The binder covered a largely helical surface of its target, a DsrE family protein, together with the neighboring loops and the edge of a strand.

Target sequence: MAKVAIIVLADTDTHEGLGRVVNAMEAVKEFKDAHDDVQLIFDGAGPKWIPELEKPDHRAHGLYVAVKDRISGACDFCAGAFGVKDQVVACGVKLAGEYDGHPSFKKLVSQGYQVITF

Starting binder sequence: GYHYKYSKEELEKNIKIVERLIPELIAEIKSIKDKNDPDYRNAKGMLGNAIEALAYYREQLAKL

Here is the predicted structure of the unmutated complex.
Amino acid sequence: MAKVAIIVLADTDTHEGLGRVVNAMEAVKEFKDAHDDVQLIFDGAGPKWIPELEKPDHRAHGLYVAVKDRISGACDFCAGAFGVKDQVVACGVKLAGEYDGHPSFKKLVSQGYQVITF
Amino acid sequence: GYHYKYSKEELEKNIKIVERLIPELIAEIKSIKDKNDPDYRNAKGMLGNAIEALAYYREQLAKL
Repeated sequence: MAKVAIIVLADTDTHEGLGRVVNAMEAVKEFKDAHDDVQLIFDGAGPKWIPELEKPDHRAHGLYVAVKDRISGACDFCAGAFGVKDQVVACGVKLAGEYDGHPSFKKLVSQGYQVITF
Repeated sequence: GYHYKYSKEELEKNIKIVERLIPELIAEIKSIKDKNDPDYRNAKGMLGNAIEALAYYREQLAKL
């Protein structure tokens, strides 16, 4: 059983960012379908994706629905910095700020998670 | 963690949107002749995900 943390850092305003978030969610789905211990975390610009993907007419919405139960959090500081904190919380995603307002990557690694960033 | 409870109105709206998108995805798949084209495989995956999302929303609505 693999232990994996998938981190979305990519912004919403480029085609590259779309490619990155789709690939991240495909990876989460692959690990989830294999019954692995997988977490999805939105960090950096990544929290901006949460309100976008919750729109049911977004092309990746179905993929998001398939993986959103594996979201463990969105960076608290970053969600504020990118102006989406209220939207992230309204979408049911917990804010993670364990280390100076950011997710604790040290905690993930100490718990045996391999960390893959997109 | 993730924790969100959809209202009846949200579920009904989301169902209508996804129901409209499914035939569009089917048409996209039909427009791609080469079944080995990555666009064909991607569209097939997106259709599968849309079908699962619709089933999820209908199941949630039935619980209300």

The binder was a 64-residue minibinder. Its N-terminal loop formed backbone hydrogen bonds with target Ile71, Ser72, Gly92 and Lys94. Its first helix ran along the target loop bearing Pro56, Asp57 and Arg59, and its second crossed the target helix bearing His61, Gly62, Leu63 and Val65.

All structures and binding changes described here were computed predictions, not laboratory observations. Each mutant was made from, and compared with, the best binder up to that point, called the working design. Residues belong to the binder unless assigned to the target.

## Mutant 1: p.Ile17Phe

The predicted effect of p.Ile17Phe was negative. Ile17, in the first helix, had rested against target Pro56 and Asp57. The mutant could not be placed reliably on the target, so a poor fit of the larger ring was only an inference.

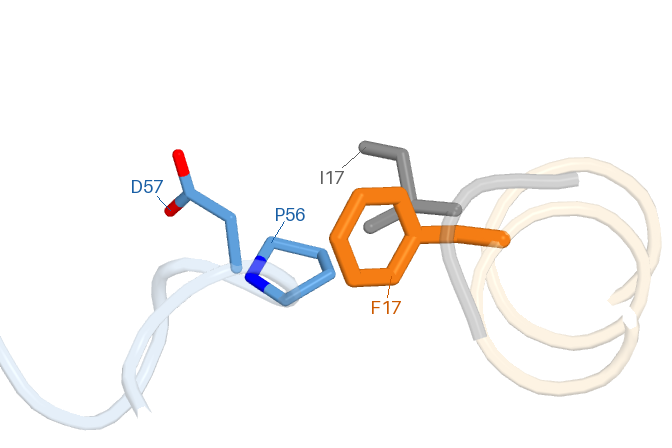
The p.Ile17Phe swap, with the old side chain in gray, the new one in orange, and target Pro56 and Asp57 in blue. Only one of the repeated predictions is pictured each time, with dashes for its possible hydrogen bonds; the text follows the consensus of the predictions, so the two can differ.

## Mutant 2: p.Met46Asn and p.Tyr56Met

Together, p.Met46Asn and p.Tyr56Met scored below the working design. In the second helix, Met46 had lain against target Arg59 and Tyr56 against target Val65. Both swaps may have reduced this packing, but no dependable complex was obtained and their effects could not be separated.

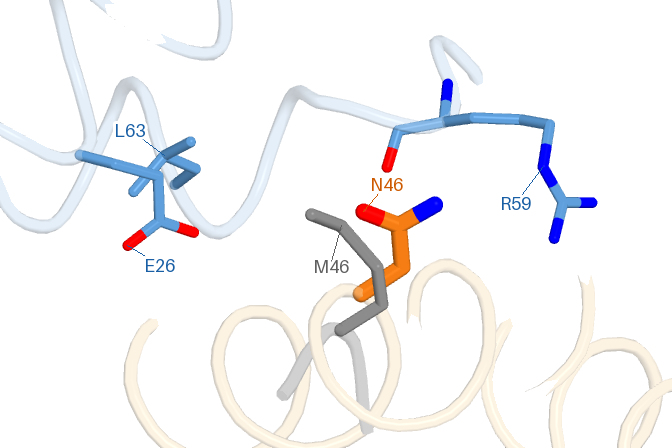
The p.Met46Asn swap with target Glu26, Arg59 and Leu63.

## Mutant 3: p.Asn49Tyr

With p.Asn49Tyr, the mutant scored far above the starting binder and became the working design. Asn49, in the second helix, had contacted target Gly62 and Leu63. Tyrosine kept both contacts and also reached target Glu26, packing against it and forming a hydrogen bond. The gain probably came from a long, rigid side chain that could present a hydroxyl to the acidic group.

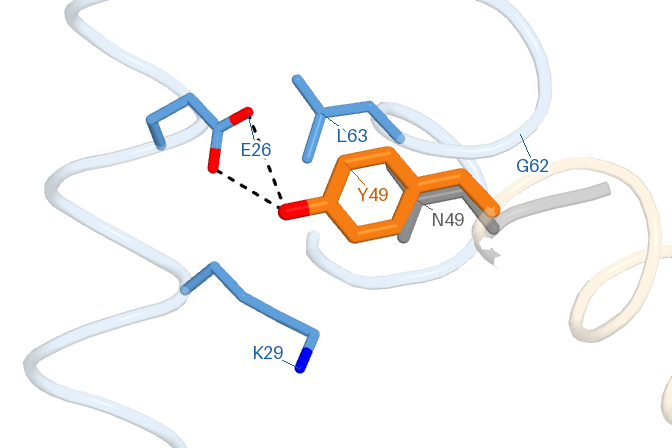
The p.Asn49Tyr swap with target Glu26, Lys29, Gly62 and Leu63.

## Mutant 4: p.Tyr4Val

In the N-terminal loop, p.Tyr4Val had a negative predicted effect. Tyr4 had packed against target Cys91 and Gly92, which valine only grazed, and Tyr2 also lost its contact with target Gly92. The short, branched side chain seemed to lack the reach to cover this target loop.

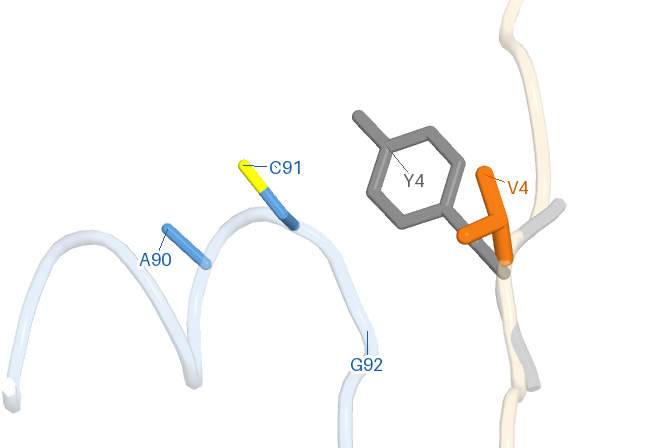
The p.Tyr4Val swap with target Ala90, Cys91 and Gly92.

## Mutant 5: p.Tyr49Val and p.Tyr57Ile

The combination of p.Tyr49Val and p.Tyr57Ile scored far below the working design. Tyr49 had been hydrogen-bonded to target Glu26, and Tyr57, further along the second helix, to target His61. Neither aliphatic replacement could form such a bond, a plausible cause, although the mutant's placement was uncertain and neither swap could be singled out.

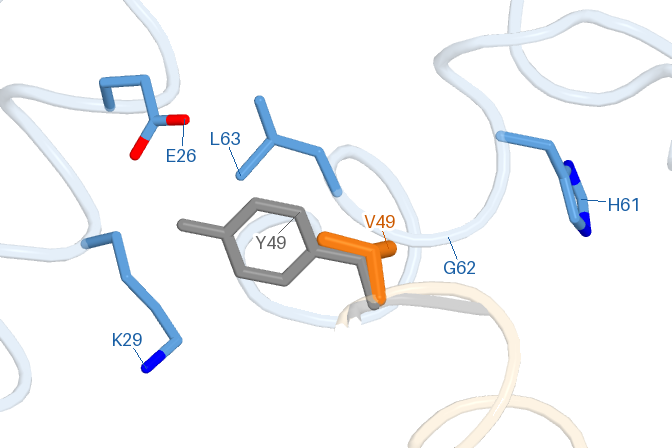
The p.Tyr49Val swap, overlaid on the earlier design's pose, with target Glu26, Lys29, His61, Gly62 and Leu63.

## Mutant 6: p.Asn14Trp

For p.Asn14Trp, the predicted effect was strongly negative. Asn14, in the first helix, had sat against target Pro56. A bulky indole may not have fitted where the small amide did, but there was no trustworthy model of the complex to confirm this.

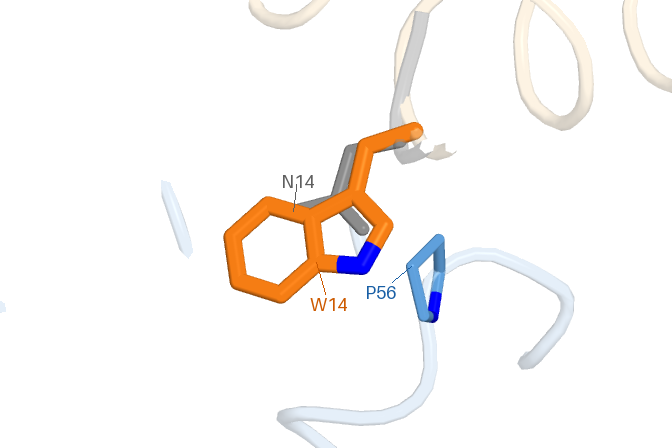
The p.Asn14Trp swap with target Pro56.

## Mutant 7: p.Ile17Met and p.Tyr49Phe

A mutant carrying p.Ile17Met and p.Tyr49Phe scored far below the working design. One swap put a more flexible chain where Ile17 had met target Pro56 and Asp57, and the other removed the hydroxyl that bonded to target Glu26. The binding geometry was unresolved, and either change could have contributed.

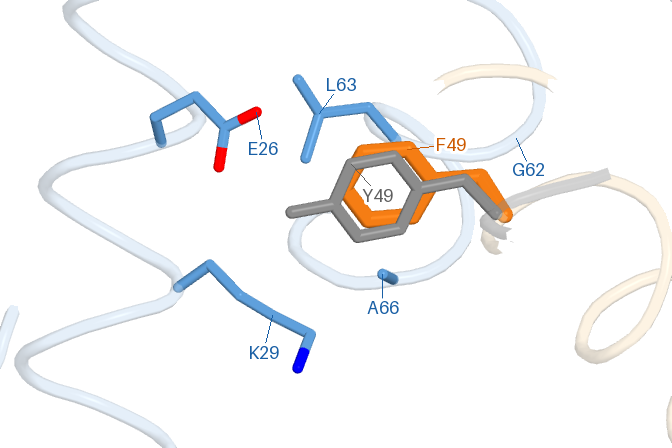
The p.Tyr49Phe swap, overlaid on the earlier design's pose, with target Glu26, Lys29, Gly62, Leu63 and Ala66.

## Mutant 8: p.Leu25Phe

The predicted effect of p.Leu25Phe was strongly positive, and the swap joined Tyr49 in the working design. Leu25, in the first helix, had only brushed target Arg59, whereas phenylalanine packed against it. An aromatic face can lie along an arginine's aliphatic stem or flat guanidinium group, which may explain why the ring suited this site.

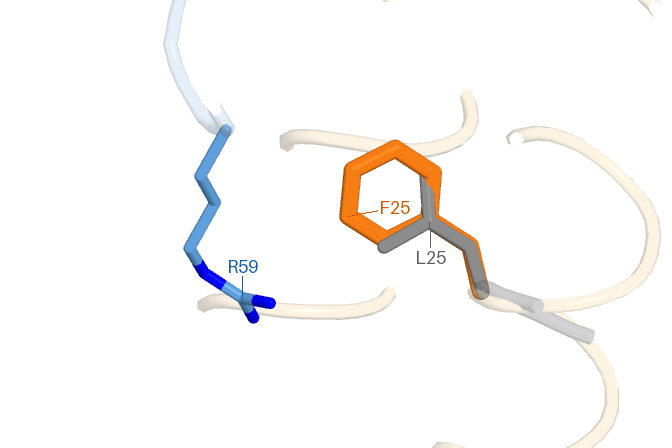
The p.Leu25Phe swap with target Arg59.

## Mutant 9: p.Lys16Arg and p.Leu21Val

The first-helix pair p.Lys16Arg and p.Leu21Val scored above the working design, and both swaps were carried forward. Position 16 had no lasting contact with the target before or after, and Val21 lay against target Asp57 as leucine had. Met46 lost its packing with target Ala60, and Tyr49 with target Lys29. These contacts did not explain the gain, and neither swap was tested alone.

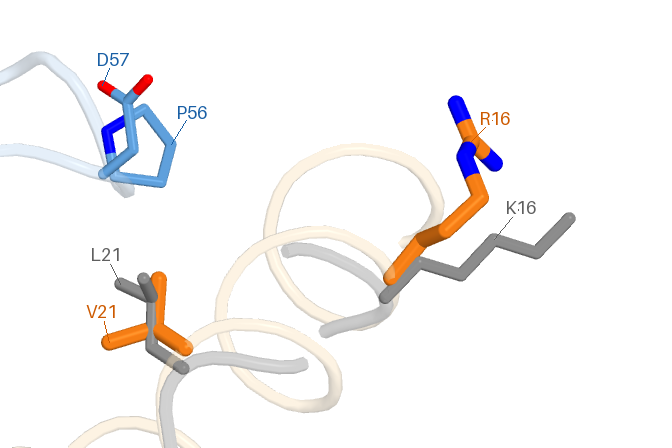
The p.Leu21Val and p.Lys16Arg swaps with target Pro56 and Asp57.

## Mutant 10: p.Tyr4Leu

The predicted effect of p.Tyr4Leu was roughly neutral, and the working design kept tyrosine. Leucine preserved the packing against target Cys91 and Gly92, while Tyr2 gained packing against target Ile71. Set beside the valine result, this suggested that position 4 needed sufficient reach but not necessarily a ring.

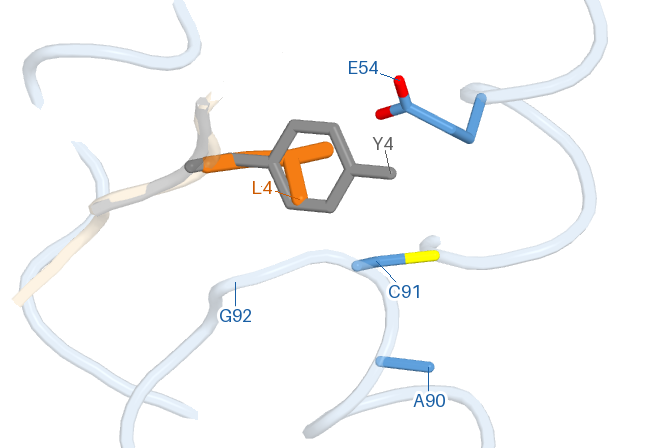
The p.Tyr4Leu swap with target Glu54, Ala90, Cys91 and Gly92.

## Mutant 11: p.Tyr49Met

The p.Tyr49Met mutant scored far below the working design. Methionine still covered target Gly62 and Leu63 and picked up target Lys29, but both the hydrogen bond and the packing with target Glu26 disappeared. A flexible, nonpolar chain apparently could not make up for that interaction.

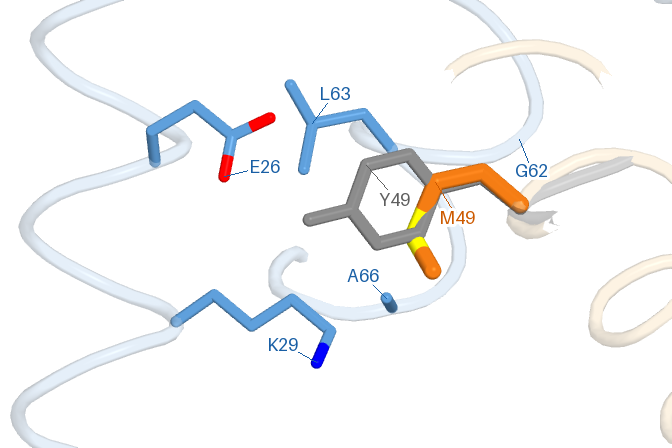
The p.Tyr49Met swap with target Glu26, Lys29, Gly62, Leu63 and Ala66.

## Mutant 12: p.Val18Phe

In the first helix, p.Val18Phe had a strongly negative predicted effect. Val18 had made only marginal contact with target Pro56 and His61. Phenylalanine packed against that histidine, while Tyr4 gained contact with target Ala90 and Tyr49 with target Lys29. However, Tyr2 lost its backbone hydrogen bond to target Ile71, Val21 its packing with target Asp57, and Met46 its packing with target Arg59. Making room for the ring seemed to disturb more valuable contacts elsewhere.

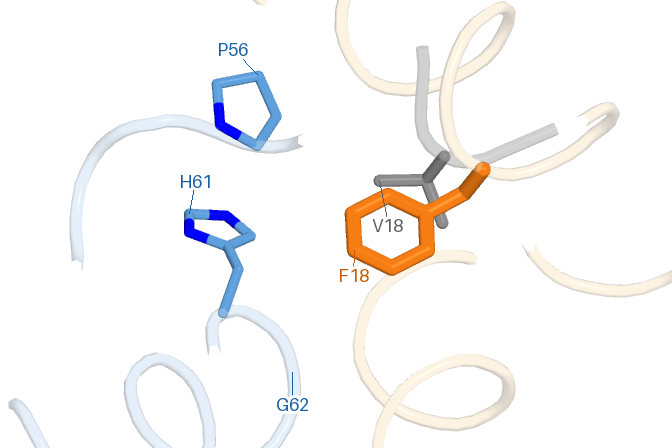
The p.Val18Phe swap with target Pro56, His61 and Gly62.

## Mutant 13: p.Tyr49Phe

On its own, p.Tyr49Phe scored far below the working design. The binder was modelled in a different pose, with Phe49 against target Glu54 instead of target Glu26, Gly62 and Leu63. Because only a hydroxyl had been removed, the result suggested that its hydrogen bond helped to position the whole binder.

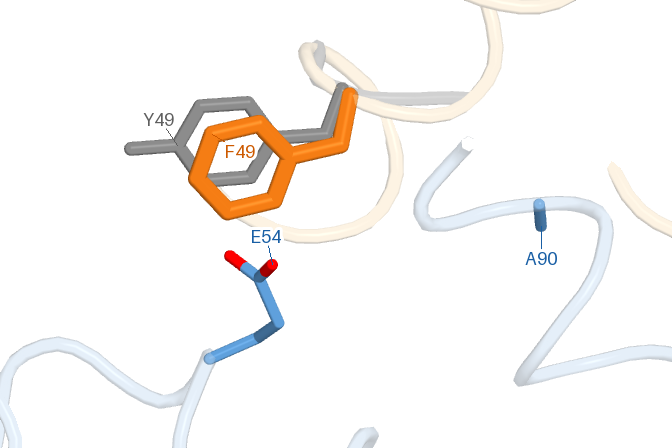
The p.Tyr49Phe swap, with the old binder overlaid on the new pose, beside target Glu54 and Ala90.

## Mutant 14: p.Gly1Leu and p.Tyr2Leu

The joint predicted effect of p.Gly1Leu and p.Tyr2Leu was strongly negative. Gly1 had made backbone hydrogen bonds with target Ser72 and Lys94, whereas Leu1 merely skimmed target Gly92. Tyr2 had bonded to target Lys68 and the target Ile71 backbone and had packed against target Lys68 and Gly92, whereas Leu2 met only target Asp69. The binder shifted, and His3 and Tyr4 lost their respective backbone bond and packing with target Gly92. The loop's backbone pairing thus appeared to depend on the identity of one or both residues.

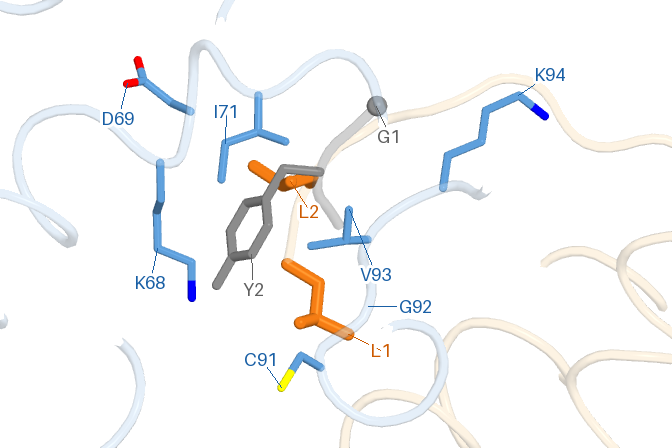
The p.Tyr2Leu and p.Gly1Leu swaps with target Lys68, Asp69, Ile71, Cys91, Gly92, Val93 and Lys94.

## Mutant 15: p.Asn14Phe

With p.Asn14Phe, the binder scored far below the working design. Phenylalanine gave up the contact with target Pro56 and found no stable partner. The binder moved, breaking the hydrogen bonds from Gly1 to target Ser72 and Lys94 and from Tyr2 to target Lys68. Like the tryptophan result, this pointed to little room for a large ring at position 14.

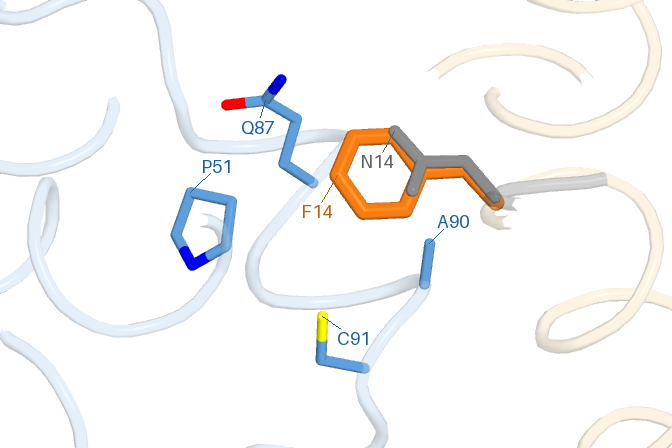
The p.Asn14Phe swap, with the old binder overlaid on the new pose, beside target Pro51, Gln87, Ala90 and Cys91.

## Mutant 16: p.Phe25Glu

The swap p.Phe25Glu had a negative predicted effect. Glutamate could in principle have paired with target Arg59, but it made no persistent target contact. The ring's packing was lost, as was the hydrogen bond from Asn42 to the same arginine. At this position, a broad surface seemed more useful than a complementary charge.

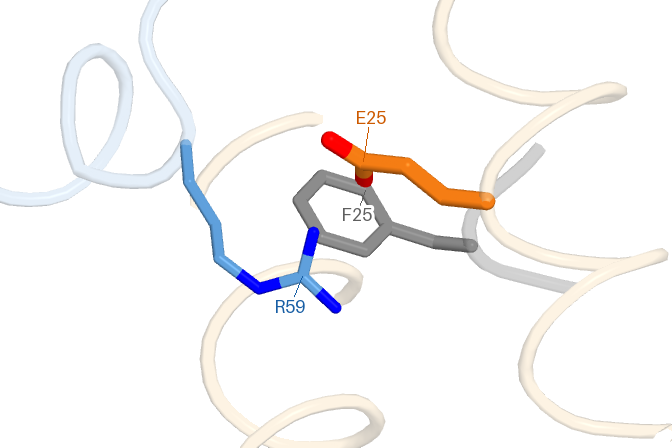
The p.Phe25Glu swap with target Arg59.

## Mutant 17: p.Glu28Trp

The p.Glu28Trp mutant scored far below the working design. Glu28, in the first helix, had formed a salt bridge with target Arg59. The uncharged tryptophan did not engage the target consistently, and the binder adopted another pose. Loss of the charge pair was a likely cause, although the added bulk may also have mattered.

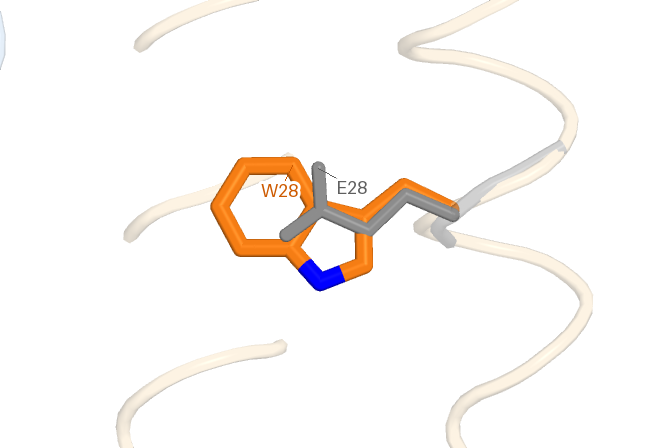
The p.Glu28Trp swap, with the old binder overlaid on the new pose and no target residue near enough to draw.

## Mutant 18: p.Tyr49Asn

Restoring the starting residue through p.Tyr49Asn had a negative predicted effect. Asparagine retained target Gly62 and Leu63 but no longer reached target Glu26, again consistent with a role for that contact. The contacts did not reveal why the penalty was milder than with methionine.

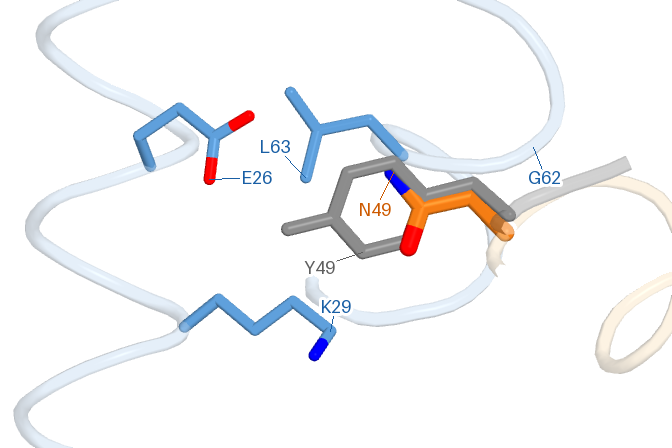
The p.Tyr49Asn swap with target Glu26, Lys29, Gly62 and Leu63.

## Mutant 19: p.Ile17Tyr and p.Val18Phe

Combined, p.Ile17Tyr and p.Val18Phe scored far below the working design. Ile17 had packed against target Pro56 and Asp57, with Val18 lightly touching target Pro56 and His61. No reliable arrangement emerged for the mutant. Crowding by two adjacent rings was plausible, since phenylalanine had been unfavorable at each position separately.

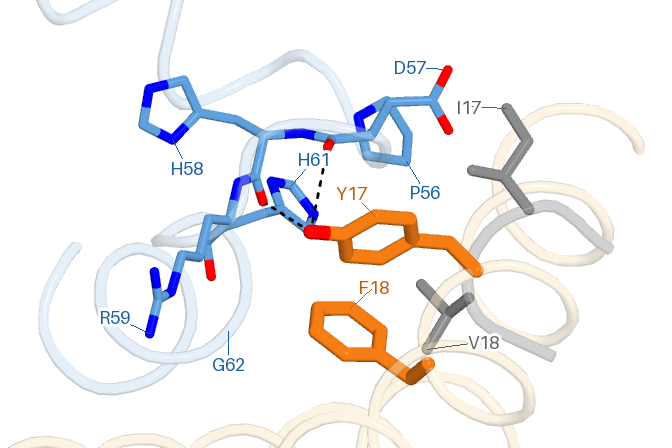
The p.Ile17Tyr and p.Val18Phe swaps with target Pro56, Asp57, His58, Arg59, His61 and Gly62.

## The final design and the target's preferences

The best design overall was mutant 9, which carried p.Lys16Arg, p.Leu21Val, p.Leu25Phe and p.Asn49Tyr. It scored far above the starting binder, and its interface was predicted with confidence.

Final binder sequence: GYHYKYSKEELEKNIRIVERVIPEFIAEIKSIKDKNDPDYRNAKGMLGYAIEALAYYREQLAKL

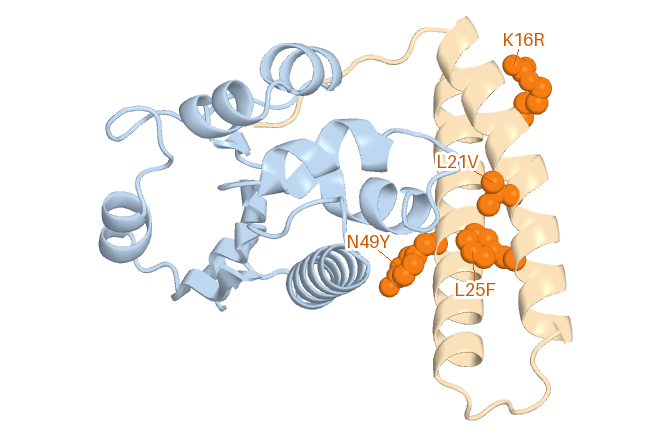
The whole final complex, with the target in pale blue, the binder in pale orange and the side chains that differ from the start as orange spheres.

The predictions favored tyrosine at position 49, where it covered target Gly62 and Leu63 and hydrogen-bonded to target Glu26. Around target Arg59, they favored an aromatic ring at position 25 and an acidic side chain at position 28, accompanied by Asn42 and Met46. In the N-terminal loop, they favored keeping Gly1 and Tyr2 together, with their backbone hydrogen bonds, and a side chain at position 4, tyrosine or leucine, long enough to pack against target Cys91 and Gly92.

Beside target Pro56 and Asp57, the predictions preferred modest side chains: Asn14, Ile17 and Val18, with Val21 supported only as a pair with Arg16. The modelled interface also included Tyr6 bonded to target Glu54 and Lys68, Tyr57 bonded to target His61, Met46 against target Val22, and Ala53 and Tyr56 against target Val65, although none of these positions was varied alone.

The changes to avoid, according to the predictions, were aromatic bulk at positions 14, 17 and 18, valine at position 4, glutamate at position 25, tryptophan at position 28, and replacements at position 49 that gave up the hydrogen bond to target Glu26.